The binder covers a patch of a Streptomyces polyketide cyclase where loops carrying phenylalanine, histidine and acidic side chains meet a few strands and one face of a helix. It is a 64-residue minibinder that makes most of its contacts through its first helix, with support from the second.

Target sequence: MGSVTGSISISVPFADVFAVVSDPERLPDWCTDFARASRKDGDHWTVDTPFGPVEVRSSADRGTGVVDFRVVSEHGDHRAFTRLIAVSDNESEFVFTRLFGAGEGEAEAPQLLAVIEGRLKALSSLF

Starting binder: SEEEKLERFKQFLATQRSFLISALYRIRNSGDGSDSAEERERRAEEVIRKFRRAAREYWEELQQ

Backbone model:
């Protein structure tokens, strides 16, 4: 069991970044490799992806800046853990950790890191 | 640009690879004992075809 972590500095206030990352409806805006559309579905979100619909569960805590994600589909169960940090009034740091899922290991780390970095870059471009 | 489309396609493929690896692992390591190795491999091939089709469709969308 292992993980891959990436991070990015974004020159905007904490509240601006938190509004995006804490709202699964916004996943298509920054996780463009994955999410085409996201709709609330009871206690979770159904996210349409190029390889079928998936269930996304997320929890967010503004006080700590923690936003956690769990993606469940017929193909697997994948989890990501994120933390948003207020560096200053107009500077935020966002940390994104993705746990390896079933069958994944260190051989997959470079590609998973590239996915994370692409998502972080897309997130930053929204501001 | 063609470079931007290729980069987006590479990102999509990396994400798809993650789901595919986990799906294949579960099919090949399912422990209920009801499926033969041939049946598990057939299901694996079906998943691979589904993902290959999804990748083709994604690339076609990028061409618009």

All structures and effects of edits here are computed predictions, not measurements. Each candidate edits the running best binder, initially the starting design.

## Candidate 1: I21->M and Y25->F

Binder I21 lies against target G103, E104 and E108, and binder Y25 against target A102 and G103. The edits leave a weaker predicted binder. Both replacements lose target G103, and binder S22 loses its original hydrogen bonds, suggesting a poorer fit along this loop.

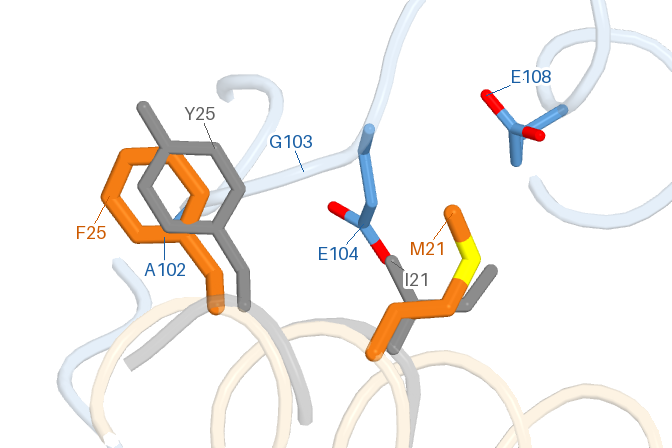
I21->M and Y25->F near target A102, G103, E104 and E108, with old side chains gray, new ones orange and target residues blue. In every panel, a dashed line is a polar contact in that particular model; the text follows the consensus of the predictions, so the two can differ.

## Candidate 2: R26->T and K50->Y

Binder R26 hydrogen-bonds to the backbone of target E74, while binder K50, on the second helix, pairs with its charge. In silico, affinity is on par with the running best, which stays. Threonine contributes little, but tyrosine bonds to the backbone of target F51 and G52, perhaps offsetting the losses.

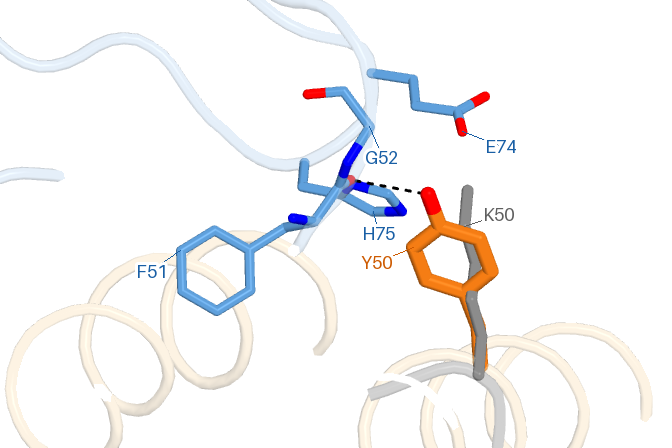
K50->Y beside target F51, G52, E74 and H75.

## Candidate 3: A14->L and R17->V

Binder A14 grazes Q111 and V115 on the target helix, where binder R17 forms a salt bridge with E108. Our model estimates that the edits diminish binding. Both new side chains only brush that helix, so probably nothing repays the lost charge pair.

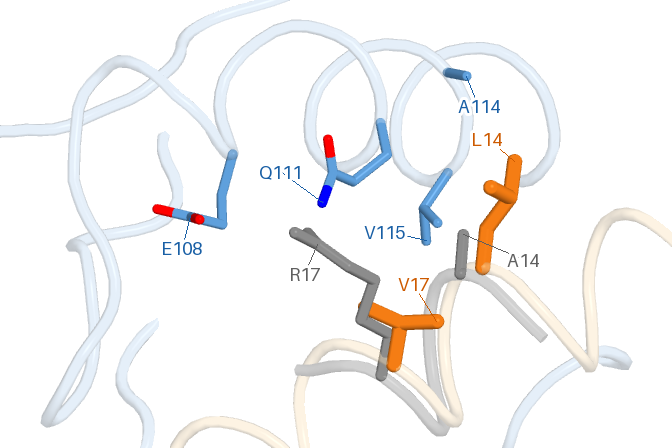
A14->L and R17->V facing target E108, Q111, A114 and V115.

## Candidate 4: F12->H and F19->H

Binder F12 rests on target P50 and F51, and binder F19 among target F34, F51 and H75. With both histidines in place, predicted binding is sharply reduced. No reliable pose emerges; polar rings may be poor substitutes in this aromatic cluster.

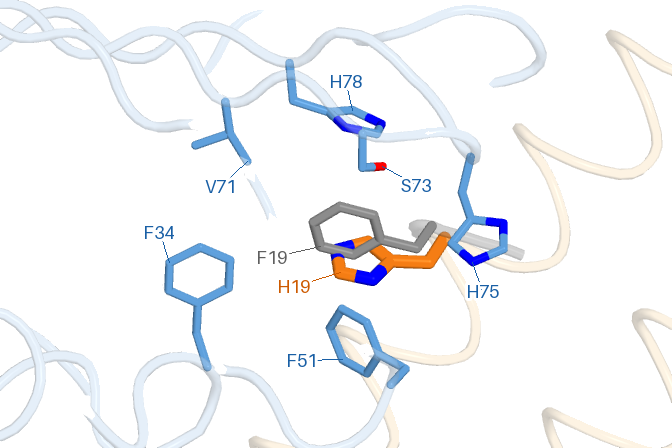
F19->H laid onto the earlier design's pose, among target F34, F51, V71, H75 and H78.

## Candidate 5: Q11->I and A23->I

Binder Q11 hydrogen-bonds to the backbone of target A114, and binder A23 pairs backbone to backbone with target H75. The edits leave the binder weaker in the prediction. Both isoleucines find packing, but those bonds and the salt bridge to target E74 disappear. A branched residue at 23 may hold the loop away.

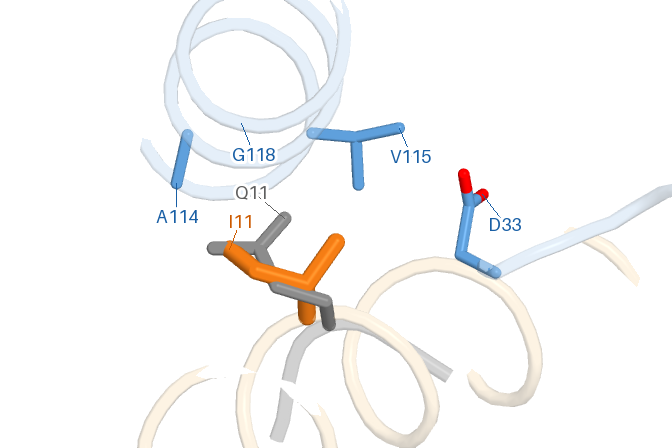
Q11->I near target D33, A114, V115 and G118.

## Candidate 6: Q11->F and Q16->A

Binder Q11 bonds to target A114, and binder Q16 leans on target F51. Computed affinity roughly matches the running best, so neither edit is kept. Phenylalanine reaches target D33, V115, G118 and R119, apparently trading a hydrogen bond for packing, while alanine still meets target F51.

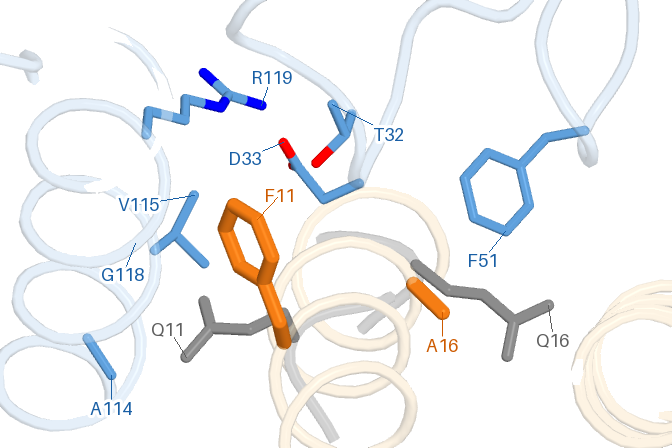
Q11->F and Q16->A with target D33, F51, A114, V115, G118 and R119.

## Candidate 7: A14->L and I21->R

Binder A14 skims the target helix, and binder I21 covers target G103, E104 and E108. Our model estimates a large loss of binding and cannot place the binder confidently. Despite the glutamates nearby, position 21 may need compact packing more than positive charge.

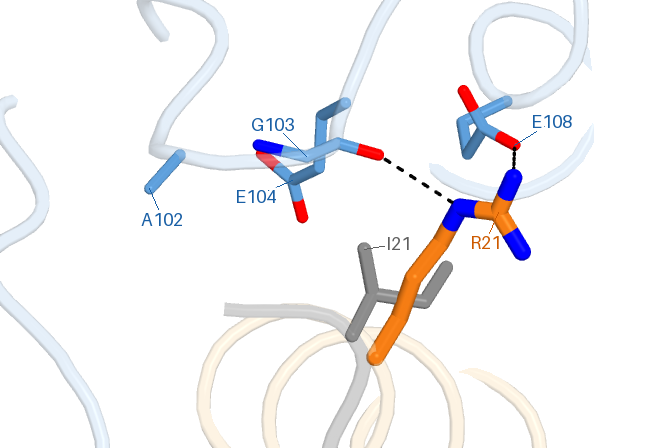
I21->R beside target A102, G103, E104 and E108.

## Candidate 8: R17->G and Y58->W

Binder R17 pairs with target E108, and Y58, on the second helix, touches target P50. With these edits, binding is expected to fall. Tryptophan adds contact with target R36, but glycine gives up the salt bridge and may loosen the first helix, which loses other contacts too.

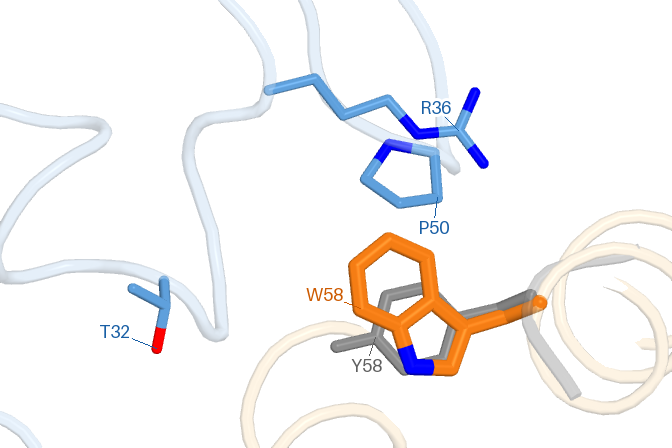
Y58->W near target T32, R36 and P50.

## Candidate 9: T15->E and R17->K

Binder T15 hydrogen-bonds to target D33 and touches target F51, while binder R17 pairs with target E108. The edits leave a far weaker predicted binder, with no dependable pose. Lysine preserves the charge, so repulsion between the new glutamate and target D33 is the likelier cause.

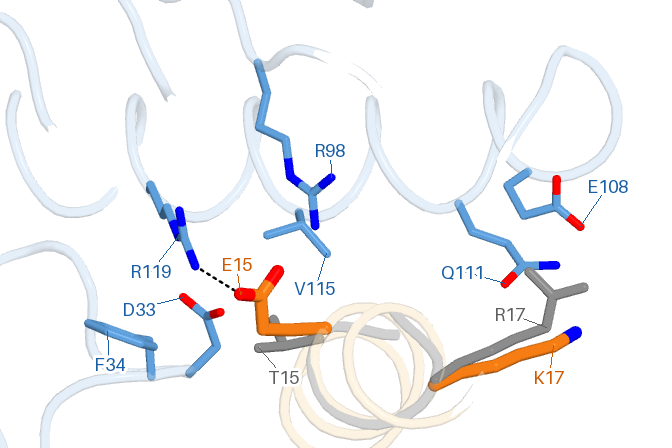
T15->E and R17->K with target D33, F34, R98, E108 and Q111.

## Candidate 10: F19->N and S22->I

Binder F19 sits in the aromatic cluster, and binder S22 hydrogen-bonds to target H78 and the backbone of A102. In silico, affinity declines steeply. The pose is uncertain, but asparagine lacks the ring and isoleucine the hydroxyl, so either could be responsible.

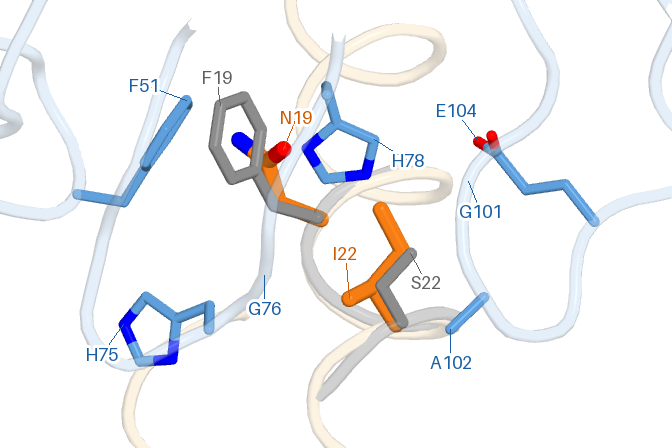
F19->N and S22->I laid onto the earlier design's pose, near target F51, H75, H78 and A102.

## Candidate 11: A23->S and R26->N

Binder A23 sits against target H75, and binder R26 reaches the flanking E74 and G76. Our model estimates that the edits boost binding, making this the running best. Serine keeps the backbone bond and adds another hydrogen bond to target H75. That may outweigh asparagine's faint contacts and the loss of binder K50's salt bridge.

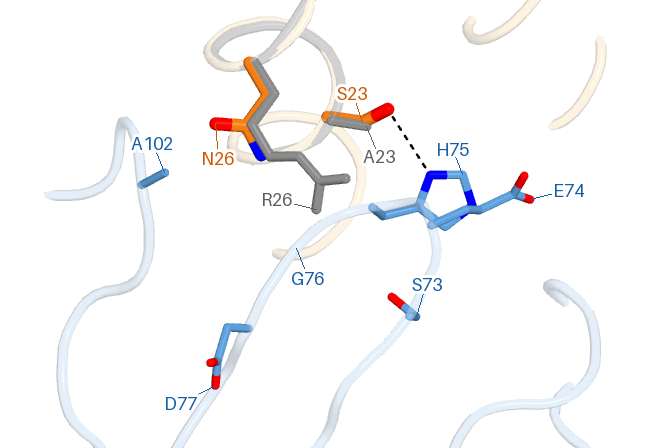
A23->S and R26->N along target E74, H75, G76 and A102.

## Candidate 12: S18->Y and S23->K

Binder S18 hydrogen-bonds to target R98 and E104, and binder S23 to target H75. With both replaced, modelled binding is greatly reduced. There is no trustworthy pose, but these long side chains plausibly crowd sites that suit serine.

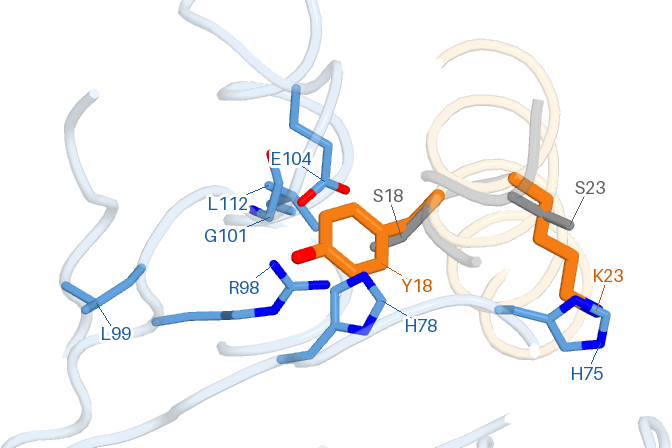
S18->Y and S23->K laid onto the earlier design's pose, near target H75, H78, R98 and E104.

## Candidate 13: A14->Y and T15->W

Binder A14 hardly reaches the target helix, while binder T15 bonds to target D33 beside F34 and F51. The edits leave a much weaker predicted binder. Tyrosine meets target Q111 and A114, and tryptophan spreads across target F34, T49, P50 and F51. However, the D33 bond vanishes and binder F19 loses target F34, suggesting crowding.

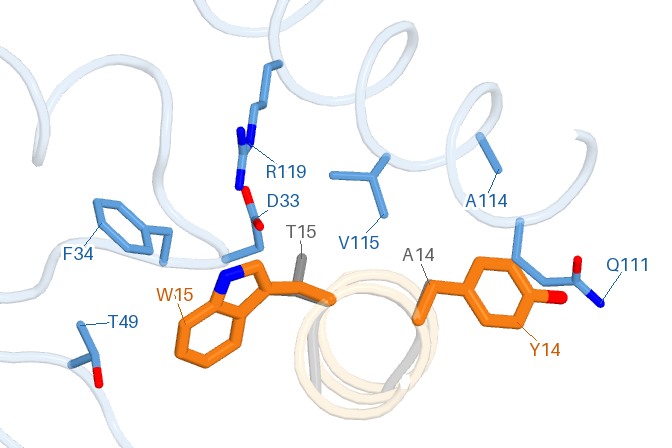
A14->Y and T15->W with target D33, F34, T49, Q111 and A114.

## Candidate 14: A14->Y and Q16->A

Binder A14 again starts with only glancing contacts, and binder Q16 rests on target F51. In silico, affinity improves, and this becomes the running best. Tyrosine lies across target Q111, A114 and V115, alanine retains target F51, and binder K50 regains its salt bridge. Covering more of the target helix probably helps, which points to tryptophan as the previous candidate's problem.

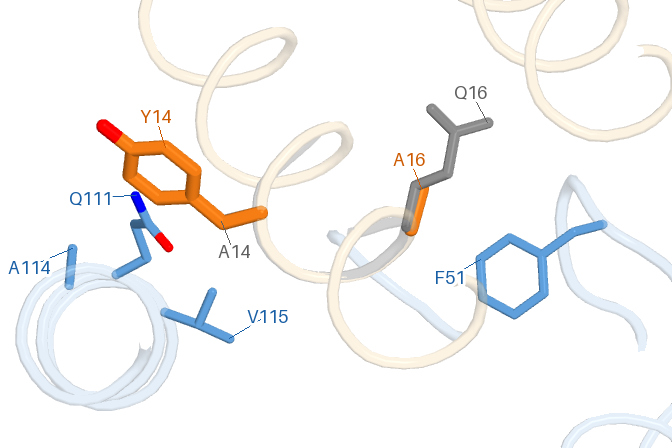
A14->Y and Q16->A with target F51, Q111, A114 and V115.

## Candidate 15: Y25->S and F51->Y

Binder Y25 covers target A102 and G103, and the binder's own F51 touches target F51 and H75. Our model estimates that the edits weaken binding. Serine loses target G103. The new tyrosine bonds to target H75 while binder S23 loses a bond there, so the two hydroxyls may compete.

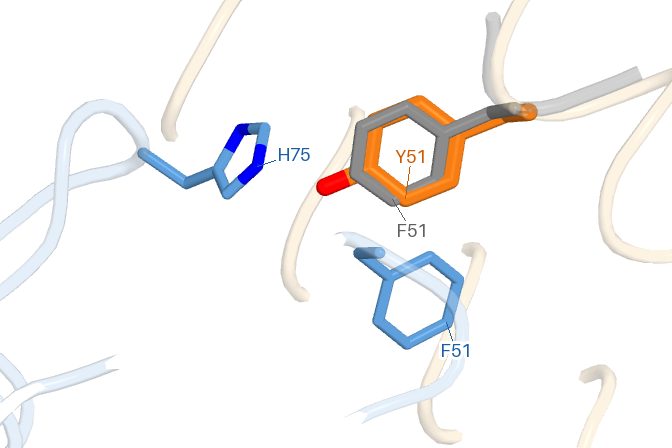
Binder F51->Y beside target F51 and H75.

## Candidate 16: R17->Y and V47->N

Binder R17 now engages both E108 and Q111 on the target, while V47, on the second helix, grazes target H75. With these edits, predicted binding drops drastically and the pose becomes unreliable. Losing arginine's charge is a likely cause, though asparagine could also unsettle the second helix.

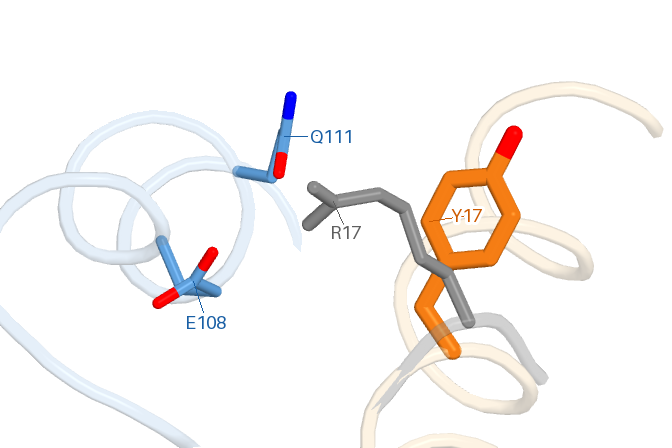
R17->Y laid onto the earlier design's pose, near target E108 and Q111.

## Candidate 17: F19->T and S22->W

Binder F19 nestles among target F34, F51, V71, H75 and H78, and binder S22 bonds to target H78 and A102. The edits leave the binder far weaker in the model. Threonine keeps only target H75. Tryptophan finds new partners, including target R98 and E104, but these apparently cannot replace the lost aromatic packing and serine's bonds.

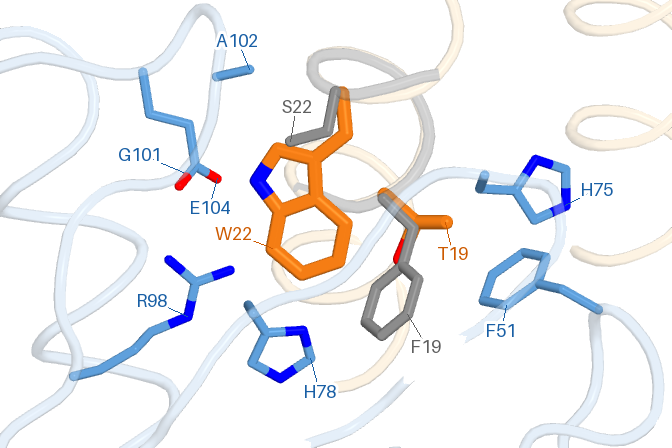
F19->T and S22->W among target F51, H75, H78, R98 and E104.

## Candidate 18: Q11->F and S23->A

Binder Q11 bonds to the backbone of target A114, and binder S23 to target H75. Computed affinity declines relative to the running best. Phenylalanine touches target A114 and G118, while alanine loses the extra bond to target H75. Since Q11->F is tolerated in candidate 6, the missing hydroxyl seems the likelier cause.

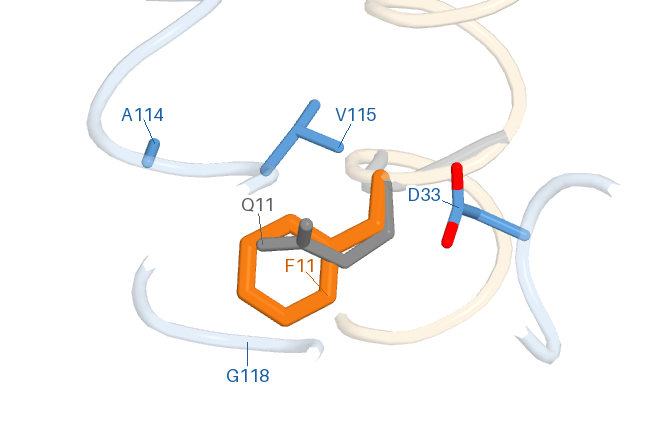
Q11->F near target D33, A114, V115 and G118.

## Candidate 19: F12->M and S22->T

Binder F12 contacts target P50 and F51, and binder S22 bonds to target H78 and A102. Our model estimates that the edits strengthen binding, and both are kept. Methionine holds only target P50. Threonine preserves serine's bonds and adds packing against target H78, while binder N26 gains a bond to the backbone of target H75. The extra methyl may tighten the fit, though neither edit is tested alone.

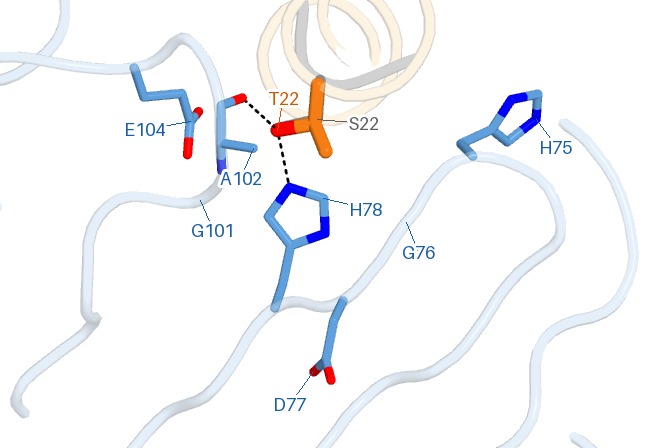
S22->T among target H75, H78, G101, A102 and E104.

## What this target wants

Candidate 19 is the overall best, with a confidently modelled interface and far better predicted binding than the start. It carries F12->M, A14->Y, Q16->A, S22->T, A23->S and R26->N.

Final binder: SEEEKLERFKQMLYTARSFLITSLYNIRNSGDGSDSAEERERRAEEVIRKFRRAAREYWEELQQ

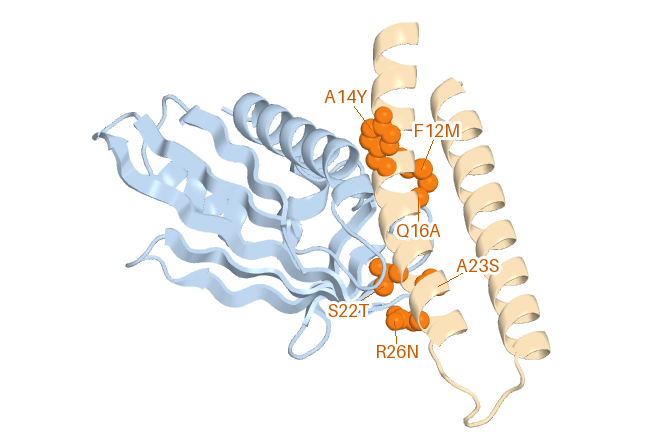
The final complex, with the target pale blue, the binder pale orange and side chains that differ from the start as orange spheres.

The predictions favor a first helix that sets F19 into the target's aromatic cluster, pairs R17 with target E108, and lays I21 and Y25 along the loop around target G103. Between these, they favor small hydroxyl side chains: T15 for target D33, S18 for target R98 and E104, T22 for target H78, and S23 for target H75. Binder position 14 has room for tyrosine against the target helix, while 12, 16 and 26 accept smaller residues. The second helix adds aromatic packing and salt bridges to target E74 and R36.

Because the edits come in pairs, individual preferences remain inferences. Still, the predictions argue against polar replacements at binder position 19, removing the arginine at 17, an acid at 15, and bulky residues at the small hydroxyl sites, even when that bulk creates new contacts.